# Review of a minibinder against the chicken B-L beta chain

The target was the Ig-like C1-type domain of the class II histocompatibility antigen B-L beta chain from Gallus gallus.

Target sequence: PKVRIFALQSGSLPQTDRLACYVTGFYPPEIEVKWFQNGQEETERVVSTDVIQNGDWTYQVLVVLEISPRHGDSYVCQVEHTSLQQPIT

Starting binder sequence: SSNYAGMSAEEKFREFGKEGLMKEAIDYSPDILNFYRIIRKLEKKIKKLEKKGTKKAKKEIKKLKKQIKLLEGVIFDLKGNIKEYLLIIAQ

Co-folded model of the target and the binder:
């Protein structure tokens, strides 16, 4: 799987308020994508697409975390998939 | 790898130069096109579900609309990033 992370902003301020973890090119479709803030898994501020088939037997998913921008915070997107020997972080 | 996504456009310019910003802007374009393709797929699925009119179909429509709104927001923000990168590159 290929992982791309986007820092996003939706307001008039140039401050990041969302992080998107975009995972592509995986098969089979079963995948686990998690966001961690300061080592702690976030579930309630996460919105995602369903896992979507590309038509070439590969799949993709987009997982977006809403953040409150504070300096010193650490964010990690962890991807687990059967094709990986170790999770991507 | 770990801090690249959190860097501002100016920080990325200082670290990776005009070539780095151009590469990232180029790499965003396929992602944006793919997101539009996904939106079209979801819109077609919604139209089919609207014909059913069941309670289950209405629930699924709400879910799909939420995903479309999520994708539209990401596309908008990525286009903003591309514009900022191009302004920096052009100077």
């Amino acid at each position: 799987p290929k992982v791309r992370i986007f820092a996003l902003q939706s307001g008039s301020l140039p401050q990041t308020d969302r992080l998107a973890c975009y995972v592509t090119g995986f098969y089979p479709p079963e995948i686990e994508v998690k966001w961690f803030q300061n080592g702690q898994e976030e579930t309630e501020r996460v919105v995602s697409t369903d896992v979507i088939q590309n038509g070439d037997w590969t799949y993709q998913v987009l997982v977006v975390l809403e953040i409150s921008p504070r300096h010193g915070d650490s964010y990690v997107c962890q991807v687990e998939h059967t094709s990986l020997q170790q999770p991507i972080t | 790898s770990s801090n690249y996504a959190g860097m501002s456009a100016e920080e990325k310019f200082r670290e990776f130069g005009k070539e780095g910003l151009m590469k990232e802007a180029i790499d965003y374009s396929p992602d944006i096109l793919n997101f539009y393709r996904i939106i079209r797929k979801l819109e077609k699925k919604i139209k089919k579900l609207e014909k059913k009119g069941t309670k289950k179909a209405k629930k699924e429509i709400k879910k799909l609309k939420k995903q479309i709104k999520l994708l539209e927001g990401v596309i908008f923000d990525l286009k903003g990033n591309i514009k900022e990168y191009l302004l920096i590159i052009a100077q």

Nothing was measured in a laboratory; every structure and outcome here was computed.

## Helix 3 and the surface around target Ile52

The first design combined N34G and I38M, and predicted binding increased over the start. Binder Gly34 gave up the asparagine's hydrogen bonds to target Tyr22 and Gln60. Binder Met38 kept the isoleucine's contacts with target Ile52 and Gln60 and also reached Thr49, so a longer, flexible side chain may have outweighed the lost bonds. This design became the reference, the base for further substitutions and comparisons.

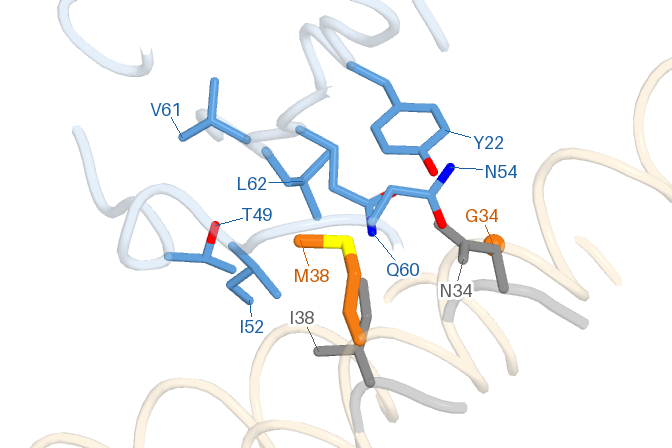
N34G and I38M near target Tyr22, Ile52 and Gln60, with old side chains gray, new ones orange and target residues blue. In every panel, a dashed line is a polar contact in that particular model; some don't hold up in repeat predictions, and the text doesn't count them.

With A9P, P30M and M38W, the binder's modelled hold on the target loosened. Binder positions 9 and 30 made no lasting contact before or after. The tryptophan kept target Thr49 and Ile52 but lost Gln60, and the binder shifted, taking its Asp31 and Phe35 off target Phe6. Either the bulky ring or the proline changes within helices could have caused the shift.

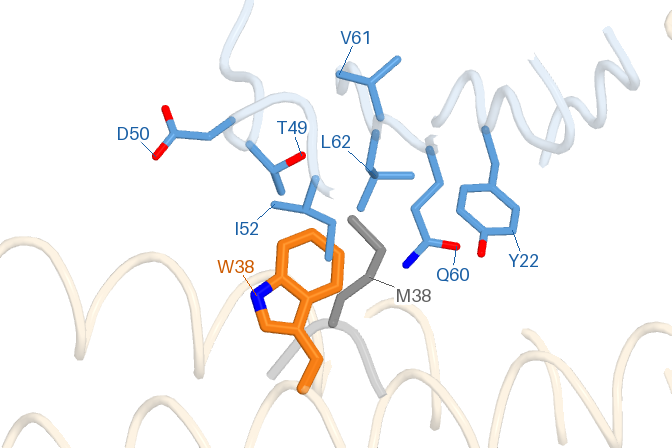
M38W beside target Thr49, Ile52 and Gln60.

Under M38L and D77E, predicted affinity moved sharply downward. In the reference, binder Asp77 lay against target Leu8 and formed a salt bridge with target Arg18. Both substitutions were chemically conservative, but the new complex could not be modelled with confidence, leaving no contacts to explain the loss.

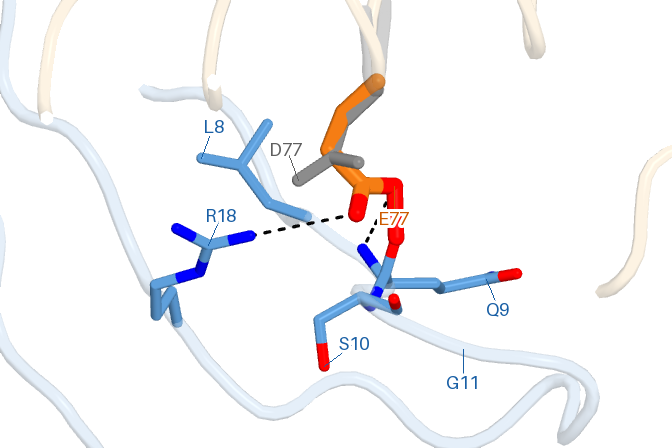
D77E near target Leu8 and Arg18.

## Helix 4 along target Leu8, and positions in helix 1

For the S2V, G73S and N81M design, computed affinity improved. Binder Ser73 hydrogen-bonded to target Arg18 through both backbone and side chain, where glycine had only grazed it. Binder Met81 settled against target Leu8 and Gln9, while binder position 2 remained peripheral. Either helix 4 change could account for the gain, and all three substitutions passed into the new reference.

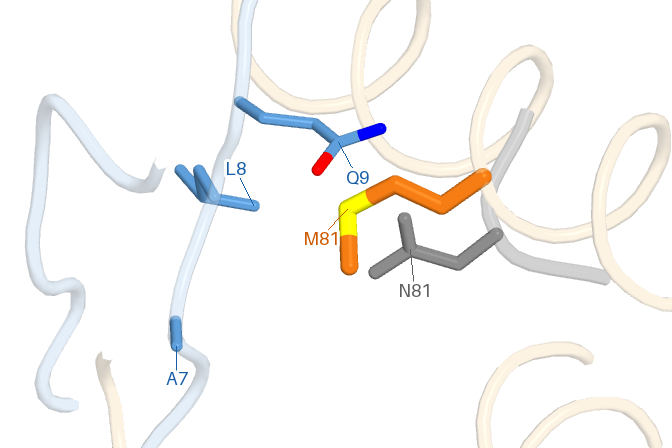
N81M beside target Ala7, Leu8 and Gln9.

In the model, V74E with M81T appeared to leave the binder much worse at binding. Binder Val74 and Met81 had both covered target Leu8; neither replacement kept a stable contact, and the binder docked differently. The cost of burying a carboxylate against leucine was a plausible cause, though the threonine may have contributed.

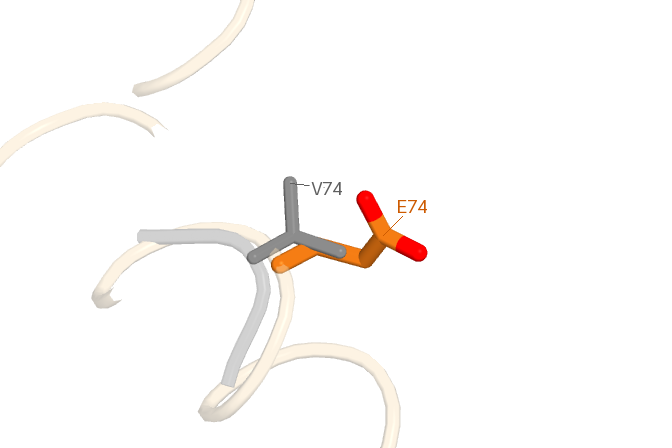
V74E, with the old binder laid onto the new pose and no target residue close enough to draw.

Once G6M and Y85N were introduced, the target was predicted to find the binder a far tighter partner. Binder Met6 reached target Leu19 and Tyr75, a hydrophobic surface that glycine had left unused. Nearby, binder Val2 gained target Trp35, and binder Ala5 gained target Ile5 and Phe6. Binder position 85 had no persistent contact in either form, so the engagement of helix 1 was the likelier explanation. This design became the reference.

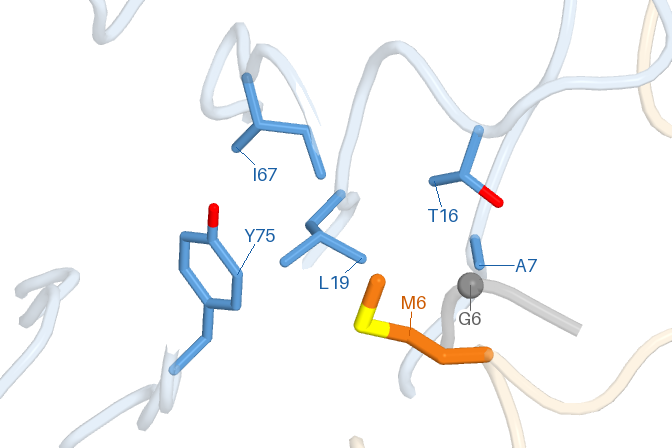
G6M near target Leu19 and Tyr75.

The predicted change in binding for D77L and L78M was a decrease. Binder Leu77 still touched target Leu8 but could not replace the salt bridge to Arg18, and binder Met78 kept target Phe6 while losing Leu8. Removing the negative charge near target Asp17 apparently did not compensate.

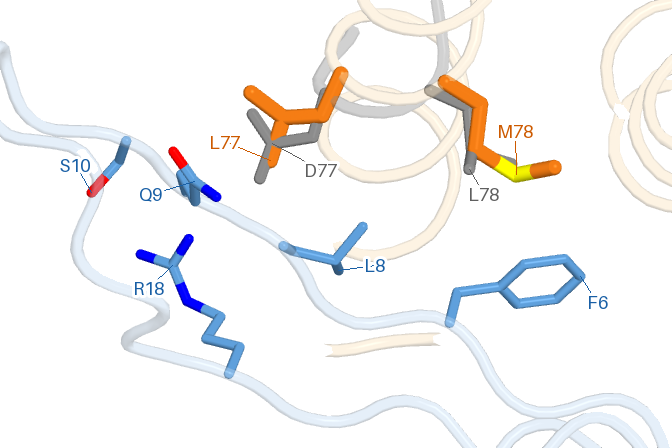
D77L and L78M beside target Phe6, Leu8 and Arg18.

## The target's Tyr75 patch and neighbouring strands

With M6Q, D31M and E60S, the binder's computed grip slackened. The more polar Gln6 of the binder retained target Tyr75 but lost Leu19. Binder Met31 kept the aspartate's neighbours without its salt bridge to target Arg4. Binder Ser60 removed a likely repulsion from target Asp50, but any benefit seemed smaller than those losses.

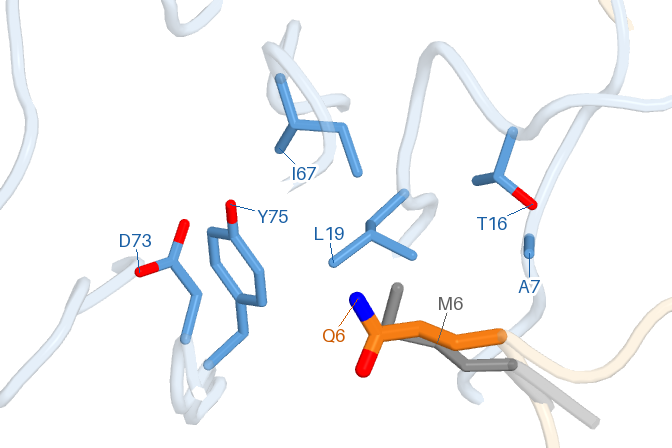
M6Q near target Leu19 and Tyr75.

Under M38W, S73G and N81's restoration by M81N, expected affinity fell. Binder Trp38 touched more of the target than methionine had, adding Tyr22 and Leu62, and binder Asn81 hydrogen-bonded to target Ala7 and Gln9. Binder Gly73, however, lost the hydrogen bonds to target Arg18. That loss or crowding by the indole may have mattered more than the added contacts.

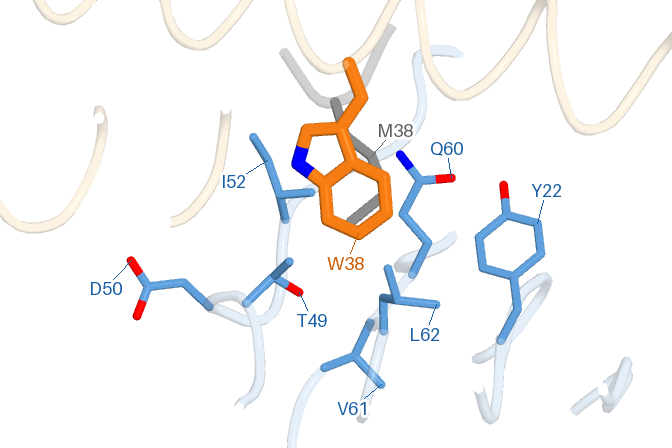
M38W among target Tyr22, Ile52, Gln60 and Leu62.

For the V2I and A5V design, predicted affinity declined steeply. Binder Val2 had nestled against target Ile5, Trp35 and Tyr75, whereas isoleucine only brushed Ile5 and Tyr75. Binder Val5 added target Ala7, but binder Met6 came away from target Leu19 and Tyr75. This suggested that helix 1 fitted too closely to accept the extra bulk.

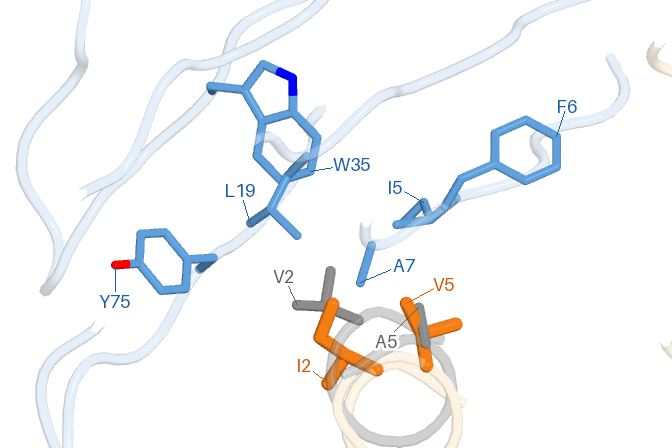
V2I and A5V near target Ile5, Phe6, Trp35 and Tyr75.

As modelled, V2Y, V74D and M81I together made a far poorer binder. It adopted another orientation, in which none of the new residues held on to the target. Tyrosine may have been too large for the site of binder Val2. Aspartate at binder position 74, like glutamate earlier, put a charge where valine had met target Leu8.

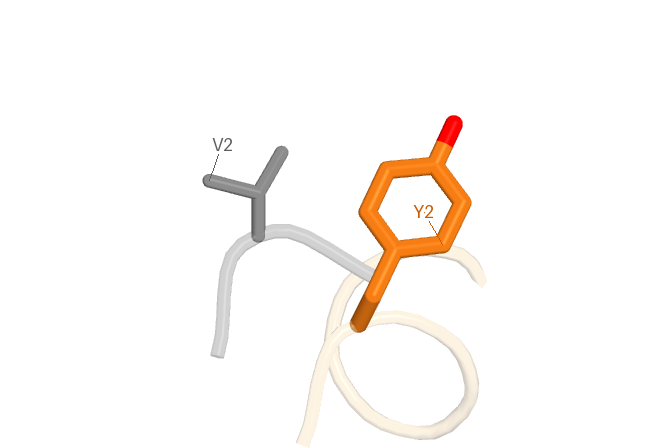
V2Y, with the old binder superimposed on the new pose and no target residue near enough to show.

## The target surface from Val47 to Val64

With M38N and L70T built in, the binder was expected to be a much looser partner. Binder Asn38 kept target Ile52 and hydrogen-bonded to Gln60, but lost Thr49 and Val61. Binder Leu70 had covered target Val47, Ser48 and Val64, while threonine only skimmed Leu62 and Val64. Both shorter, polar side chains probably left nonpolar surface poorly covered.

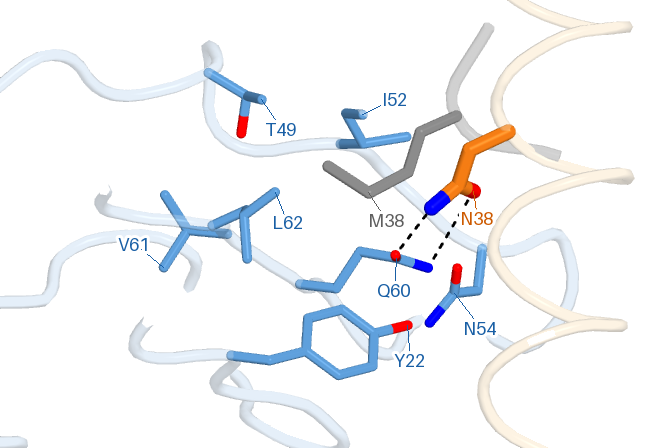
M38N beside target Thr49, Ile52 and Gln60.

For L70V and D77I, the computed change in binding was a large decrease. Binder Val70 reached only target Val64, which suggested that this site needed length as well as hydrophobicity. Binder Ile77 kept target Leu8 but forfeited the salt bridge to Arg18, as leucine had. The two effects could not be separated.

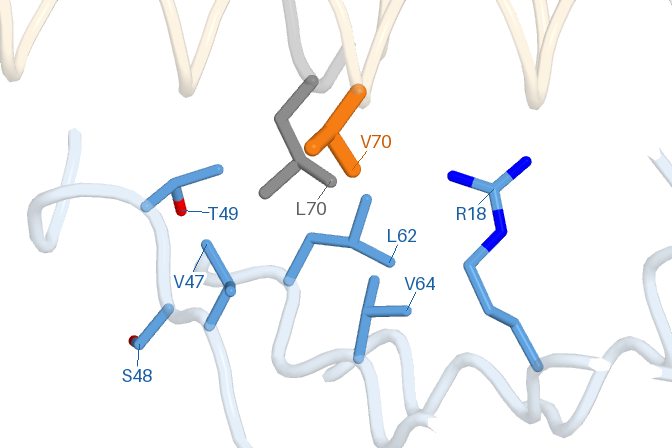
L70V near target Val47, Ser48 and Val64.

With Q67K and L70K, the predicted hold weakened greatly. Binder Gln67 had rested on target Thr49 and hydrogen-bonded to both the backbone and side chain of Asp50; lysine exchanged all this for a salt bridge to Asp50. Binder Lys70 retained only target Val47. The new charge pair seemed a poor trade for the lost hydrogen bonds and packing.

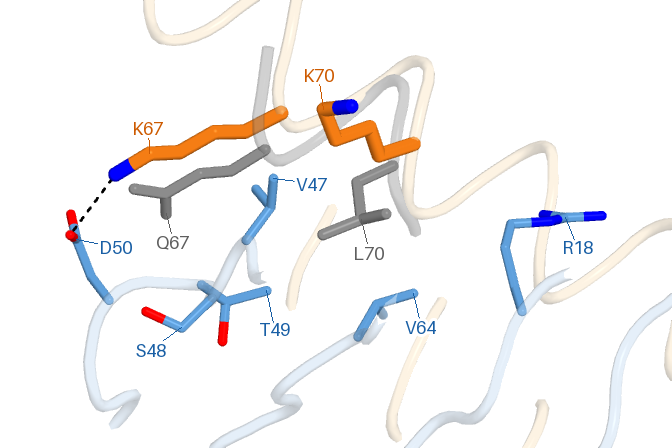
Q67K and L70K beside target Val47, Thr49, Asp50 and Val64.

Under Y28I, F35M and M38H, modelled affinity moved slightly downward. Binder Ile28 made only glancing contact with target Phe6, where tyrosine had rested, and binder Met35 kept target Tyr22 but lost Phe6 and Leu62. Binder His38 preserved the methionine's contacts except target Val61, which may have helped keep the penalty small.

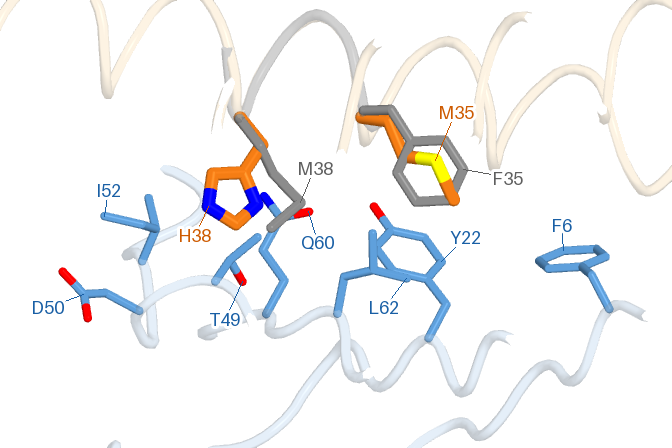
F35M and M38H near target Phe6, Tyr22, Ile52 and Gln60.

## The interface as a whole

The best design was the reference established by G6M and Y85N, which also carried S2V, N34G, I38M, G73S and N81M. It was predicted to bind far better than the start, with a confidently modelled interface.

Final binder sequence: SVNYAMMSAEEKFREFGKEGLMKEAIDYSPDILGFYRMIRKLEKKIKKLEKKGTKKAKKEIKKLKKQIKLLESVIFDLKGMIKENLLIIAQ

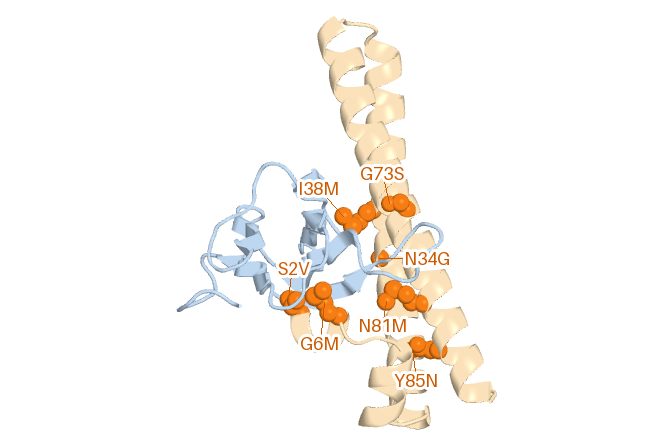
The whole final complex, with the target pale blue, the binder pale orange and side chains that differ from the start as orange spheres.

The predictions favored hydrophobic coverage of the target's strands by three binder helices, although no substitution was tested alone and each preference remained an inference. In helix 1, they favored small Val2 and Ala5 against target Ile5, with a long, nonpolar Met6 reaching target Leu19 and Tyr75. In helix 3, they favored aromatic Tyr28 and Phe35 over target Phe6 and flexible Met38 beside target Ile52. In helix 4, they favored Leu70 across target Val47 and Val64, and Val74 and Leu78 on target Leu8.

The preferred polar partners were binder Asp31 for target Arg4, binder Gln67 for target Asp50, and binder Ser73 and Asp77 for target Arg18. The predictions disfavored binders with added bulk at positions 2 and 5, tryptophan, leucine or asparagine at 38, a shorter or charged residue at 70, an acid at 74, or nonpolar replacements for the aspartates facing the target's arginines.